# A nanobody against the UPF0235 protein GKC10_00965

The target, UPF0235 protein GKC10_00965 from Methanomicrobia: MKQDIRDAVEDHPDGVTIRFEVVPGSARLLLPSGFNPWRRSMEAKLTERAEHGRANRQLVEETARVLGISASQVEVMSGHKSSRKVLLARGLDVDRAVRMLYAGQGP

The starting binder, a 117-residue nanobody: EVQLVESGGGLVQPGGSLRLSCVGSGRTVSTNSLGWYRQAPGQEPEFLARIETDGSTFYADSVKGRFTISRDLAKSTVYLQMDYLKPEDTAVYYCNAIDLDTLELAWGQGTQVTVSS

Co-folded model of the target and the binder:
């Protein structure tokens, strides 16, 4: 739901943080792929496996692409070895991040 | 409800230009954040450009310098001027509108752009 995406995004001095629940090794790359209301987290399906930082790298790159910012503006802030991750996205505010994530679901 | 209609797509040679139009119903163009995306076969949609209600714009790095988003409030229309087109710009192009208060998202039906000799 539209309001659910906002619940996963919080203000940060450098930009925003985004709570993710990720499923690595999926058949298809989907960001966002849904919302987990219990964990207040955006769901994402990644094609890379959760090994040697591959899934994290893909998550960073795809988040940047969806937000319309450079990959250098995005980093995994916590949860490097967990399906529950928090990303920091620099250089945008909550309203812009929410709009871009919502539109990232595509037509 | 919000309705968006894209037009202006077609076949163009490499190096050519096209201007896409997106006509929005009612007050959509003045009250929503409006964006352009494209989708090539077998790929996820790609963000291109967005114009906010205050007129500020931002672009994906892949098109910065070649594409320009603009709007004409009197005509309820958002434009994407595309210059120096390349074969890799071939895709269906969509506009979308996001209501800033409700976050209601609307998409147009899309317009095909094909860049080929």
């Amino acid at each position: 739901m539209k309001q659910d995406i906002r619940d996963a995004v919080e203000d940060h001095p450098d930009g925003v943080t985004i709570r993710f629940e990720v499923v690595p090794g999926s058949a298809r790359l989907l960001l966002p792929s849904g919302f987990n209301p219990w964990r207040r987290s955006m769901e994402a399906k990644l094609t890379e496996r959760a090994e040697h930082g591959r899934a994290n790298r893909q998550l960073v790159e795809e988040t940047a692409r969806v937000l319309g910012i450079s990959a250098s503006q995005v980093e995994v802030m916590s949860g490097h070895k967990s399906s529950r991750k928090v990303l920091l996205a620099r250089g945008l505010d909550v309203d812009r991040a929410v709009r871009m994530l919502y539109a990232g679901q595509g037509p | 409800e919000v309705q968006l209609v894209e037009s202006g797509g077609g076949l163009v040679q490499p190096g050519g230009s096209l201007r896409l139009s997106c006509v929005g119903s009612g007050r959509t163009v003045s009250t929503n954040s409006l964006g352009w995306y494209r989708q090539a076969p077998g790929q996820e949609p790609e963000f291109l450009a967005r114009i906010e209600t205050d007129g500020s714009t931002f672009y994906a790095d892949s098109v910065k310098g070649r594409f320009t988003i603009s709007r004409d409030l009197a005509k309820s229309t958002v434009y994407l001027q595309m210059d120096y087109l390349k074969p890799e710009d071939t895709a269906v192009y969509y506009c979308n509108a996001i209501d800033l208060d409700t976050l209601e998202l609307a998409w147009g039906q899309g317009t095909q752009v094909t860049v080929s000799s």

Numbering runs sequentially along each chain, without an antibody numbering scheme. All structures and binding changes here are computed, and none is confirmed by measurement.

The site centres on the target's C-terminal helix, including R96, R99, M100, Y102 and A103, and extends to its tail and to R65 and G68. The binder's CDR3 lies against the helix, CDR2 supplies F58 and a salt bridge from E52 to target R99, and framework residues such as F47 and W107 cover the flanks. Each variant is made from, and compared with, the best design so far, called the incumbent.

1. Following L100->I, the binder is predicted to bind more strongly. In CDR3, leucine rests against target R99, whereas isoleucine only grazes it. The two differ just in where they branch, and the lighter contact does not explain the gain. This variant becomes the incumbent.

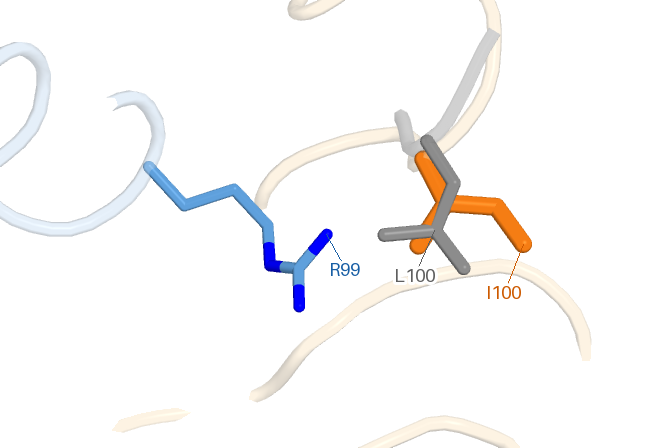
L100->I beside target R99, with the old side chain gray, the new one orange and target residues blue. Each close-up shows one of several predicted models, with close polar atoms joined by dashes; a bond that most other predictions lack is treated as absent in the text.

2. The S33->Y variant, against the incumbent, is predicted to bind far more weakly. This CDR1 serine brushes target R99, and with tyrosine the binder has no reliable placement. The position may be particular about its side chain, but the cause is uncertain. S33 stays.

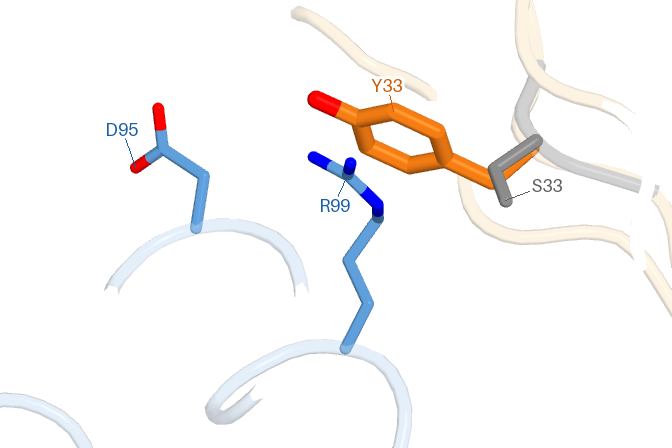
S33->Y, overlaid on the incumbent's pose, with target D95 and R99.

3. With V29->L, F58->I and L105->N, the modelled binder holds the target about as firmly as before. Position 29, in CDR1, stays out of contact. Position 58 keeps target R96 but loses M100, as does binder R50. In CDR3, N105 replaces a glancing contact with a hydrogen bond to the target's Y102 backbone, and binder I100 settles against target R99. Gains and losses may cancel, and the incumbent stands.

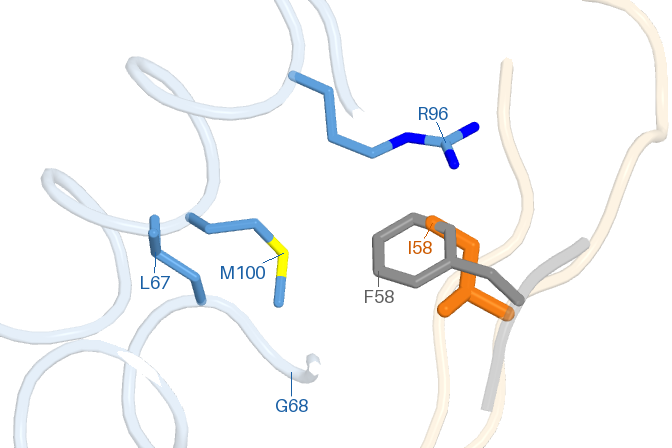
F58->I with target L67, G68, R96 and M100.

4. The variant with E52->T, N96->Y and L103->D shows greatly reduced predicted binding. No dependable pose emerges. In the incumbent, E52 forms salt bridges with target R96 and R99, N96 skims target A103, and L103 lies against target K2 and Y102. Lost charge pairing, added bulk or a charge replacing a hydrophobic contact could each be responsible. None is kept.

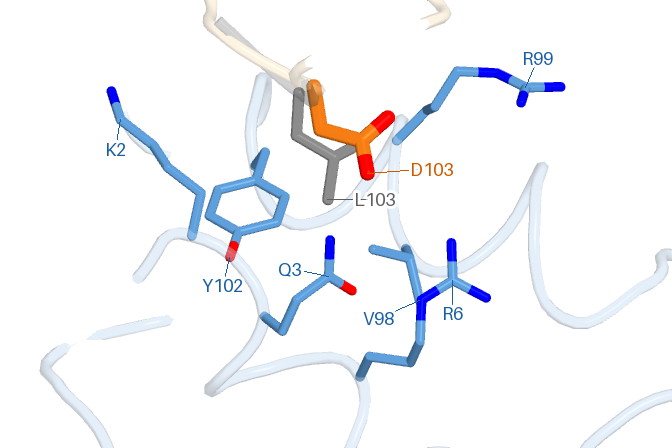
L103->D, overlaid on the incumbent's pose, with target K2, Q3, R6, V98, R99 and Y102.

5. After S33->G, E52->D and L103->I, the computed affinity is far lower. The mutations look mild, yet the binder's position becomes uncertain. Aspartate keeps the charge but may fall short of the target's arginines, glycine may loosen CDR1, and isoleucine reshapes the side chain facing target K2 and Y102. These effects cannot be separated, and all three are dropped.

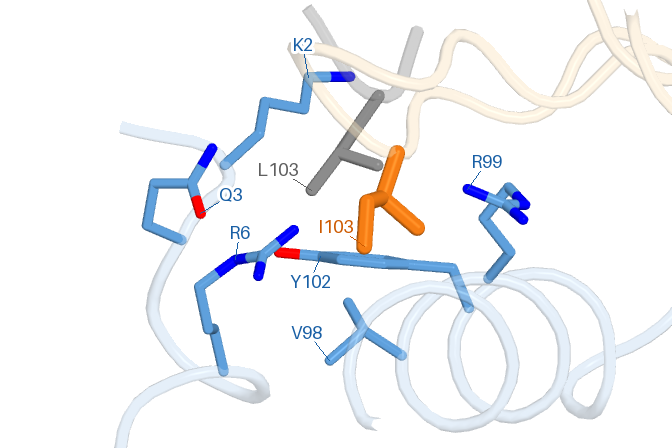
L103->I, overlaid on the incumbent's pose, with target K2, Q3, R6, V98, R99 and Y102.

6. Following S33->A, Y59->G and L105->Q, the binder is expected to bind much more weakly. The original residues make only light contacts, with target R99, G68 and the Y102–A103 pair respectively, but the variant has no trustworthy pose. Removing the CDR2 tyrosine might destabilize the binder itself, though no mutation is isolated. The incumbent remains.

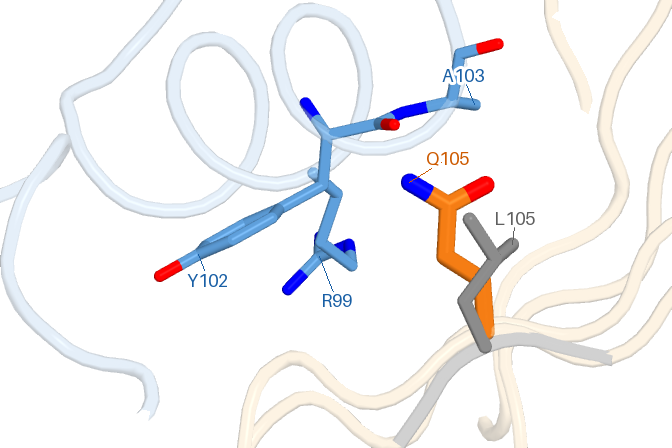
L105->Q, overlaid on the incumbent's pose, with target R99, Y102 and A103.

7. The variant with S56->R, Y59->F and D101->E is predicted to bind more weakly than the incumbent. F59 brushes target G68 as tyrosine did, and position 101 stays out of contact. CDR2 position 56, previously clear of the target, now brings a positive charge near target R99. Repulsion is a plausible cause, though not tested alone. The variant is discarded.

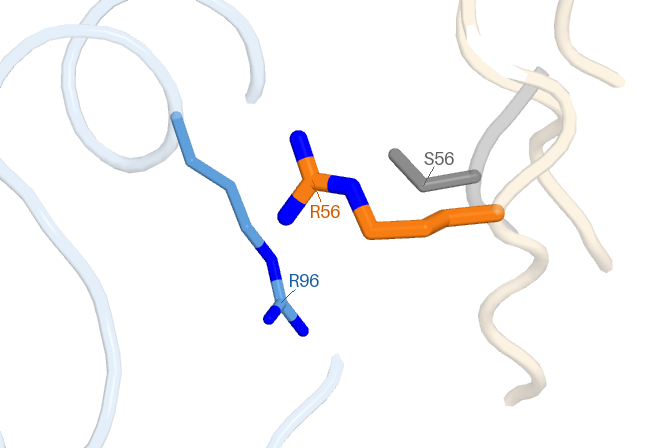
S56->R with target R96.

8. With I98->V, D99->R and L105->N, all in CDR3, the modelled binder holds the target more firmly. Binder V98 keeps target R99 and adds A103, N105 again hydrogen-bonds to the Y102 backbone, and the binder's new R99 makes no lasting contact. Elsewhere, E44 gains a salt bridge with target R65 and E52 nestles against target R99, while Y37 loses target A103 and W107 loses its hydrogen bond to G106. The binder seems to reseat slightly, and all three mutations carry forward with shared credit.

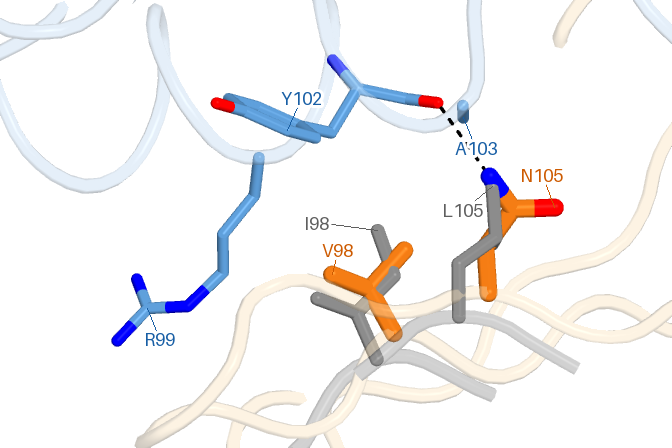
I98->V and L105->N with target R99, Y102 and A103.

9. The T57->I variant shows sharply reduced predicted binding. Neither residue makes steady contact with the target, so contacts do not explain the loss. Threonine's hydroxyl may help shape CDR2, which carries E52 and F58. T57 stays.

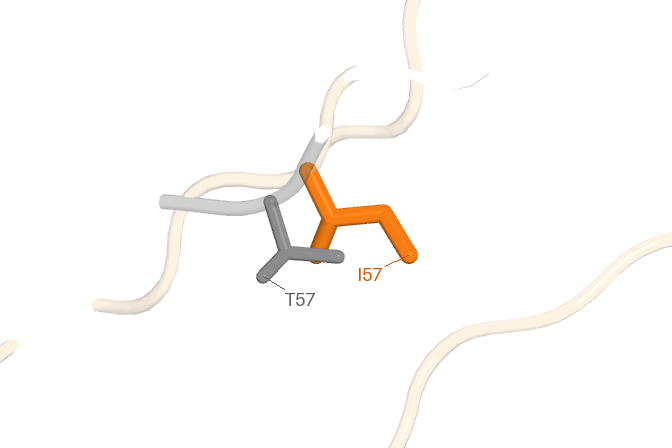
T57->I, with no target residue near enough to draw.

10. After V29->L, N32->Y and D101->S, the computed affinity is higher. None of these positions, in CDR1 and CDR3, touches the target steadily before or after. However, binder V98 shifts from target R99 to Y102, binder I100 gains target V98 and R99, and L103 releases target V98 and Y102. An indirect rearrangement of CDR3 may account for the gain. This variant becomes the incumbent.

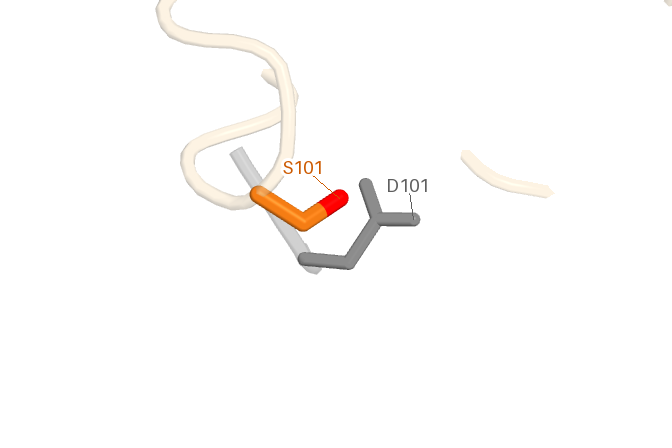
D101->S, with no target residue near enough to draw.

11. Following N96->D, I100->A and N105->S, the binder is predicted to bind far more weakly. Its placement becomes unreliable. In the incumbent, I100 covers target V98, R99 and Y102, while N105 hydrogen-bonds to the backbone of Y102 and A103. Shortening both probably strips CDR3 of its grip, and the new charge at binder position 96, beside target A103, may contribute. None is retained.

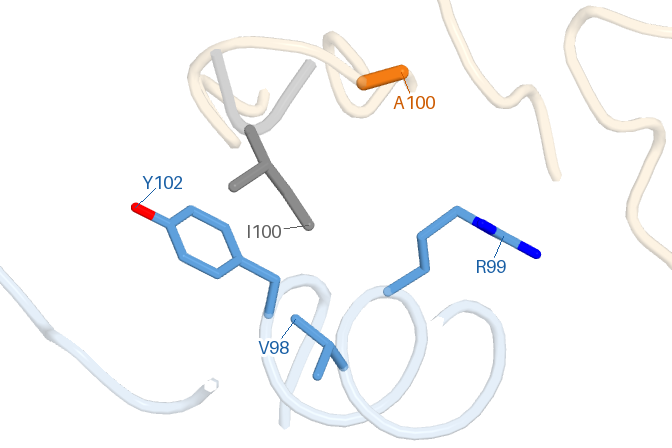
I100->A, overlaid on the incumbent's pose, with target V98, R99 and Y102.

12. The I100->L variant is expected to bind more weakly than the incumbent. Leucine meets the same target residues, V98, R99 and Y102, but binder V98 loses target Y102. As in variant 1, isoleucine is preferred, perhaps because branching near the backbone steadies the loop. I100 stays.

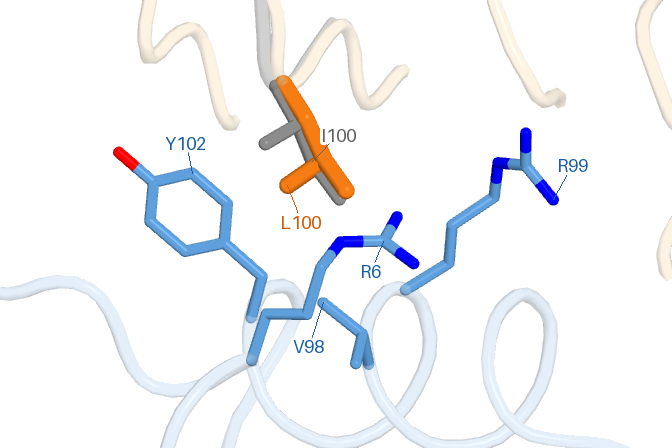
I100->L with target R6, V98, R99 and Y102.

13. With F58->I, the modelled binder holds the target much less firmly. Phenylalanine spans target R96 and M100, whereas isoleucine reaches only R96, and binder L103 regaining target Y102 does not compensate. The broad ring seems to matter for covering the methionine, which suggests that other mutations masked this loss in variant 3. F58 stays.

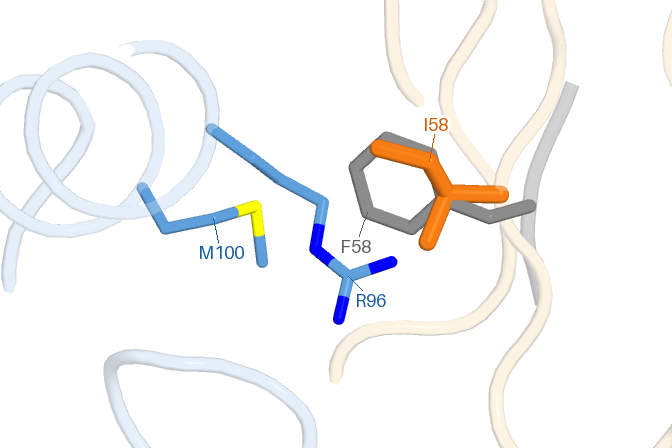
F58->I with target R96 and M100.

14. The variant with T57->I, V98->I and I100->V shows reduced predicted binding. Binder position 98 trades target Y102 for R99, and the shorter V100 keeps only target R99. Y37 regains target A103, but E44 loses R65 and P45 loses P107. Thinner coverage of the helix may hurt, although T57->I, still out of contact, was already costly alone. The incumbent stands.

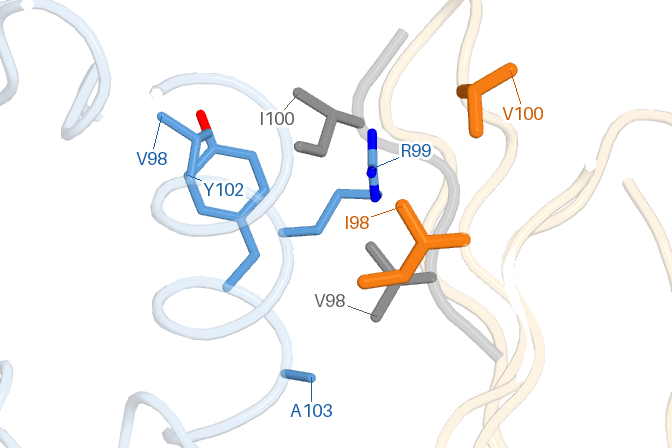
V98->I and I100->V with target V98, R99, Y102 and A103.

15. After N105->S, the computed affinity is far lower. Serine only brushes target Y102 and A103, and the backbone hydrogen bonds vanish. Binder V98 and I100 both lose target Y102, and I100 also loses target V98, leaving L103 to take up those residues. Asparagine's amide apparently has the reach to anchor CDR3 at the end of the helix. N105 stays.

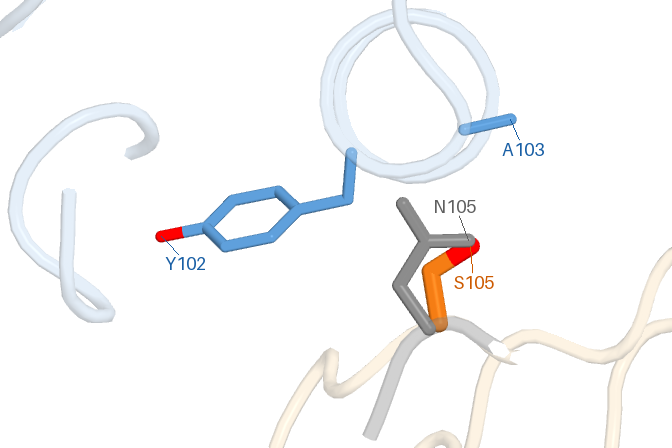
N105->S with target Y102 and A103.

16. Following S33->R, N96->T and N105->S, the binder is predicted to bind much more weakly. No credible pose is found. The serine at 105 could suffice, given variant 15. R33 might also repel target R99, while the effect of T96, near target A103, is unknown. All three are dropped.

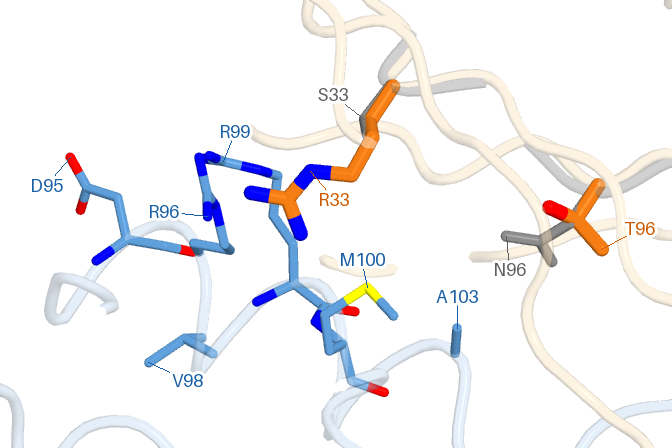
S33->R and N96->T, overlaid on the incumbent's pose, with target D95, R96, V98, R99, M100 and A103.

17. The N105->F variant is expected to bind far more weakly than the incumbent. It too lacks a settled pose. Phenylalanine cannot replace the amide's hydrogen bonds to target Y102 and A103, and its ring may crowd a spot that accommodated leucine. N105 is retained.

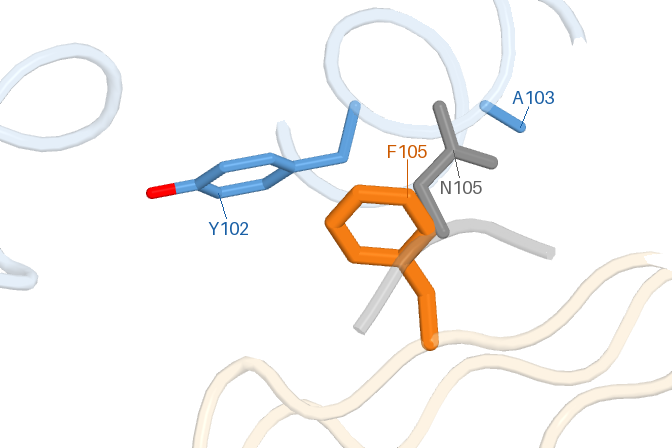
N105->F with target Y102 and A103.

The best design is variant 10, carrying V29->L, N32->Y, I98->V, D99->R, L100->I, D101->S and L105->N. It is predicted to bind far better than the starting design, with a confidently modelled interface.

Its sequence: EVQLVESGGGLVQPGGSLRLSCVGSGRTLSTYSLGWYRQAPGQEPEFLARIETDGSTFYADSVKGRFTISRDLAKSTVYLQMDYLKPEDTAVYYCNAVRISTLENAWGQGTQVTVSS

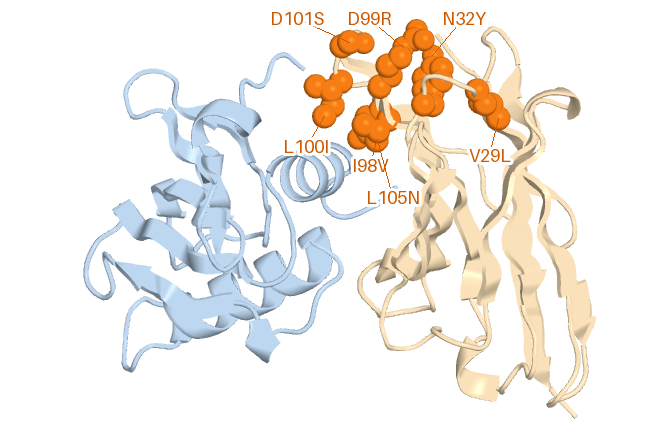
The final complex, with the target pale blue, the binder pale orange and side chains that differ from the start as orange spheres.

For this target, the predictions favor a CDR3 fitted closely to the C-terminal helix. The binder's position 105 does best with asparagine, whose amide reaches the backbone of target Y102 and A103, and position 100 with isoleucine, covering target V98, R99 and Y102. Position 58 wants an aromatic ring across target R96 and M100. Less directly supported are a small hydrophobic valine at binder position 98 and glutamates at 52 and 44, paired with target R99 and R65. In the framework, F47 covers target G68 and M100, and P45, Y94 and W107 hold the tail, though none was varied.

The predictions disfavor serine or phenylalanine at binder position 105, isoleucine at 58 and, more tentatively, positive charge near target R99. They also favor keeping binder S33 and T57, a reminder that residues with little or no target contact can still matter greatly.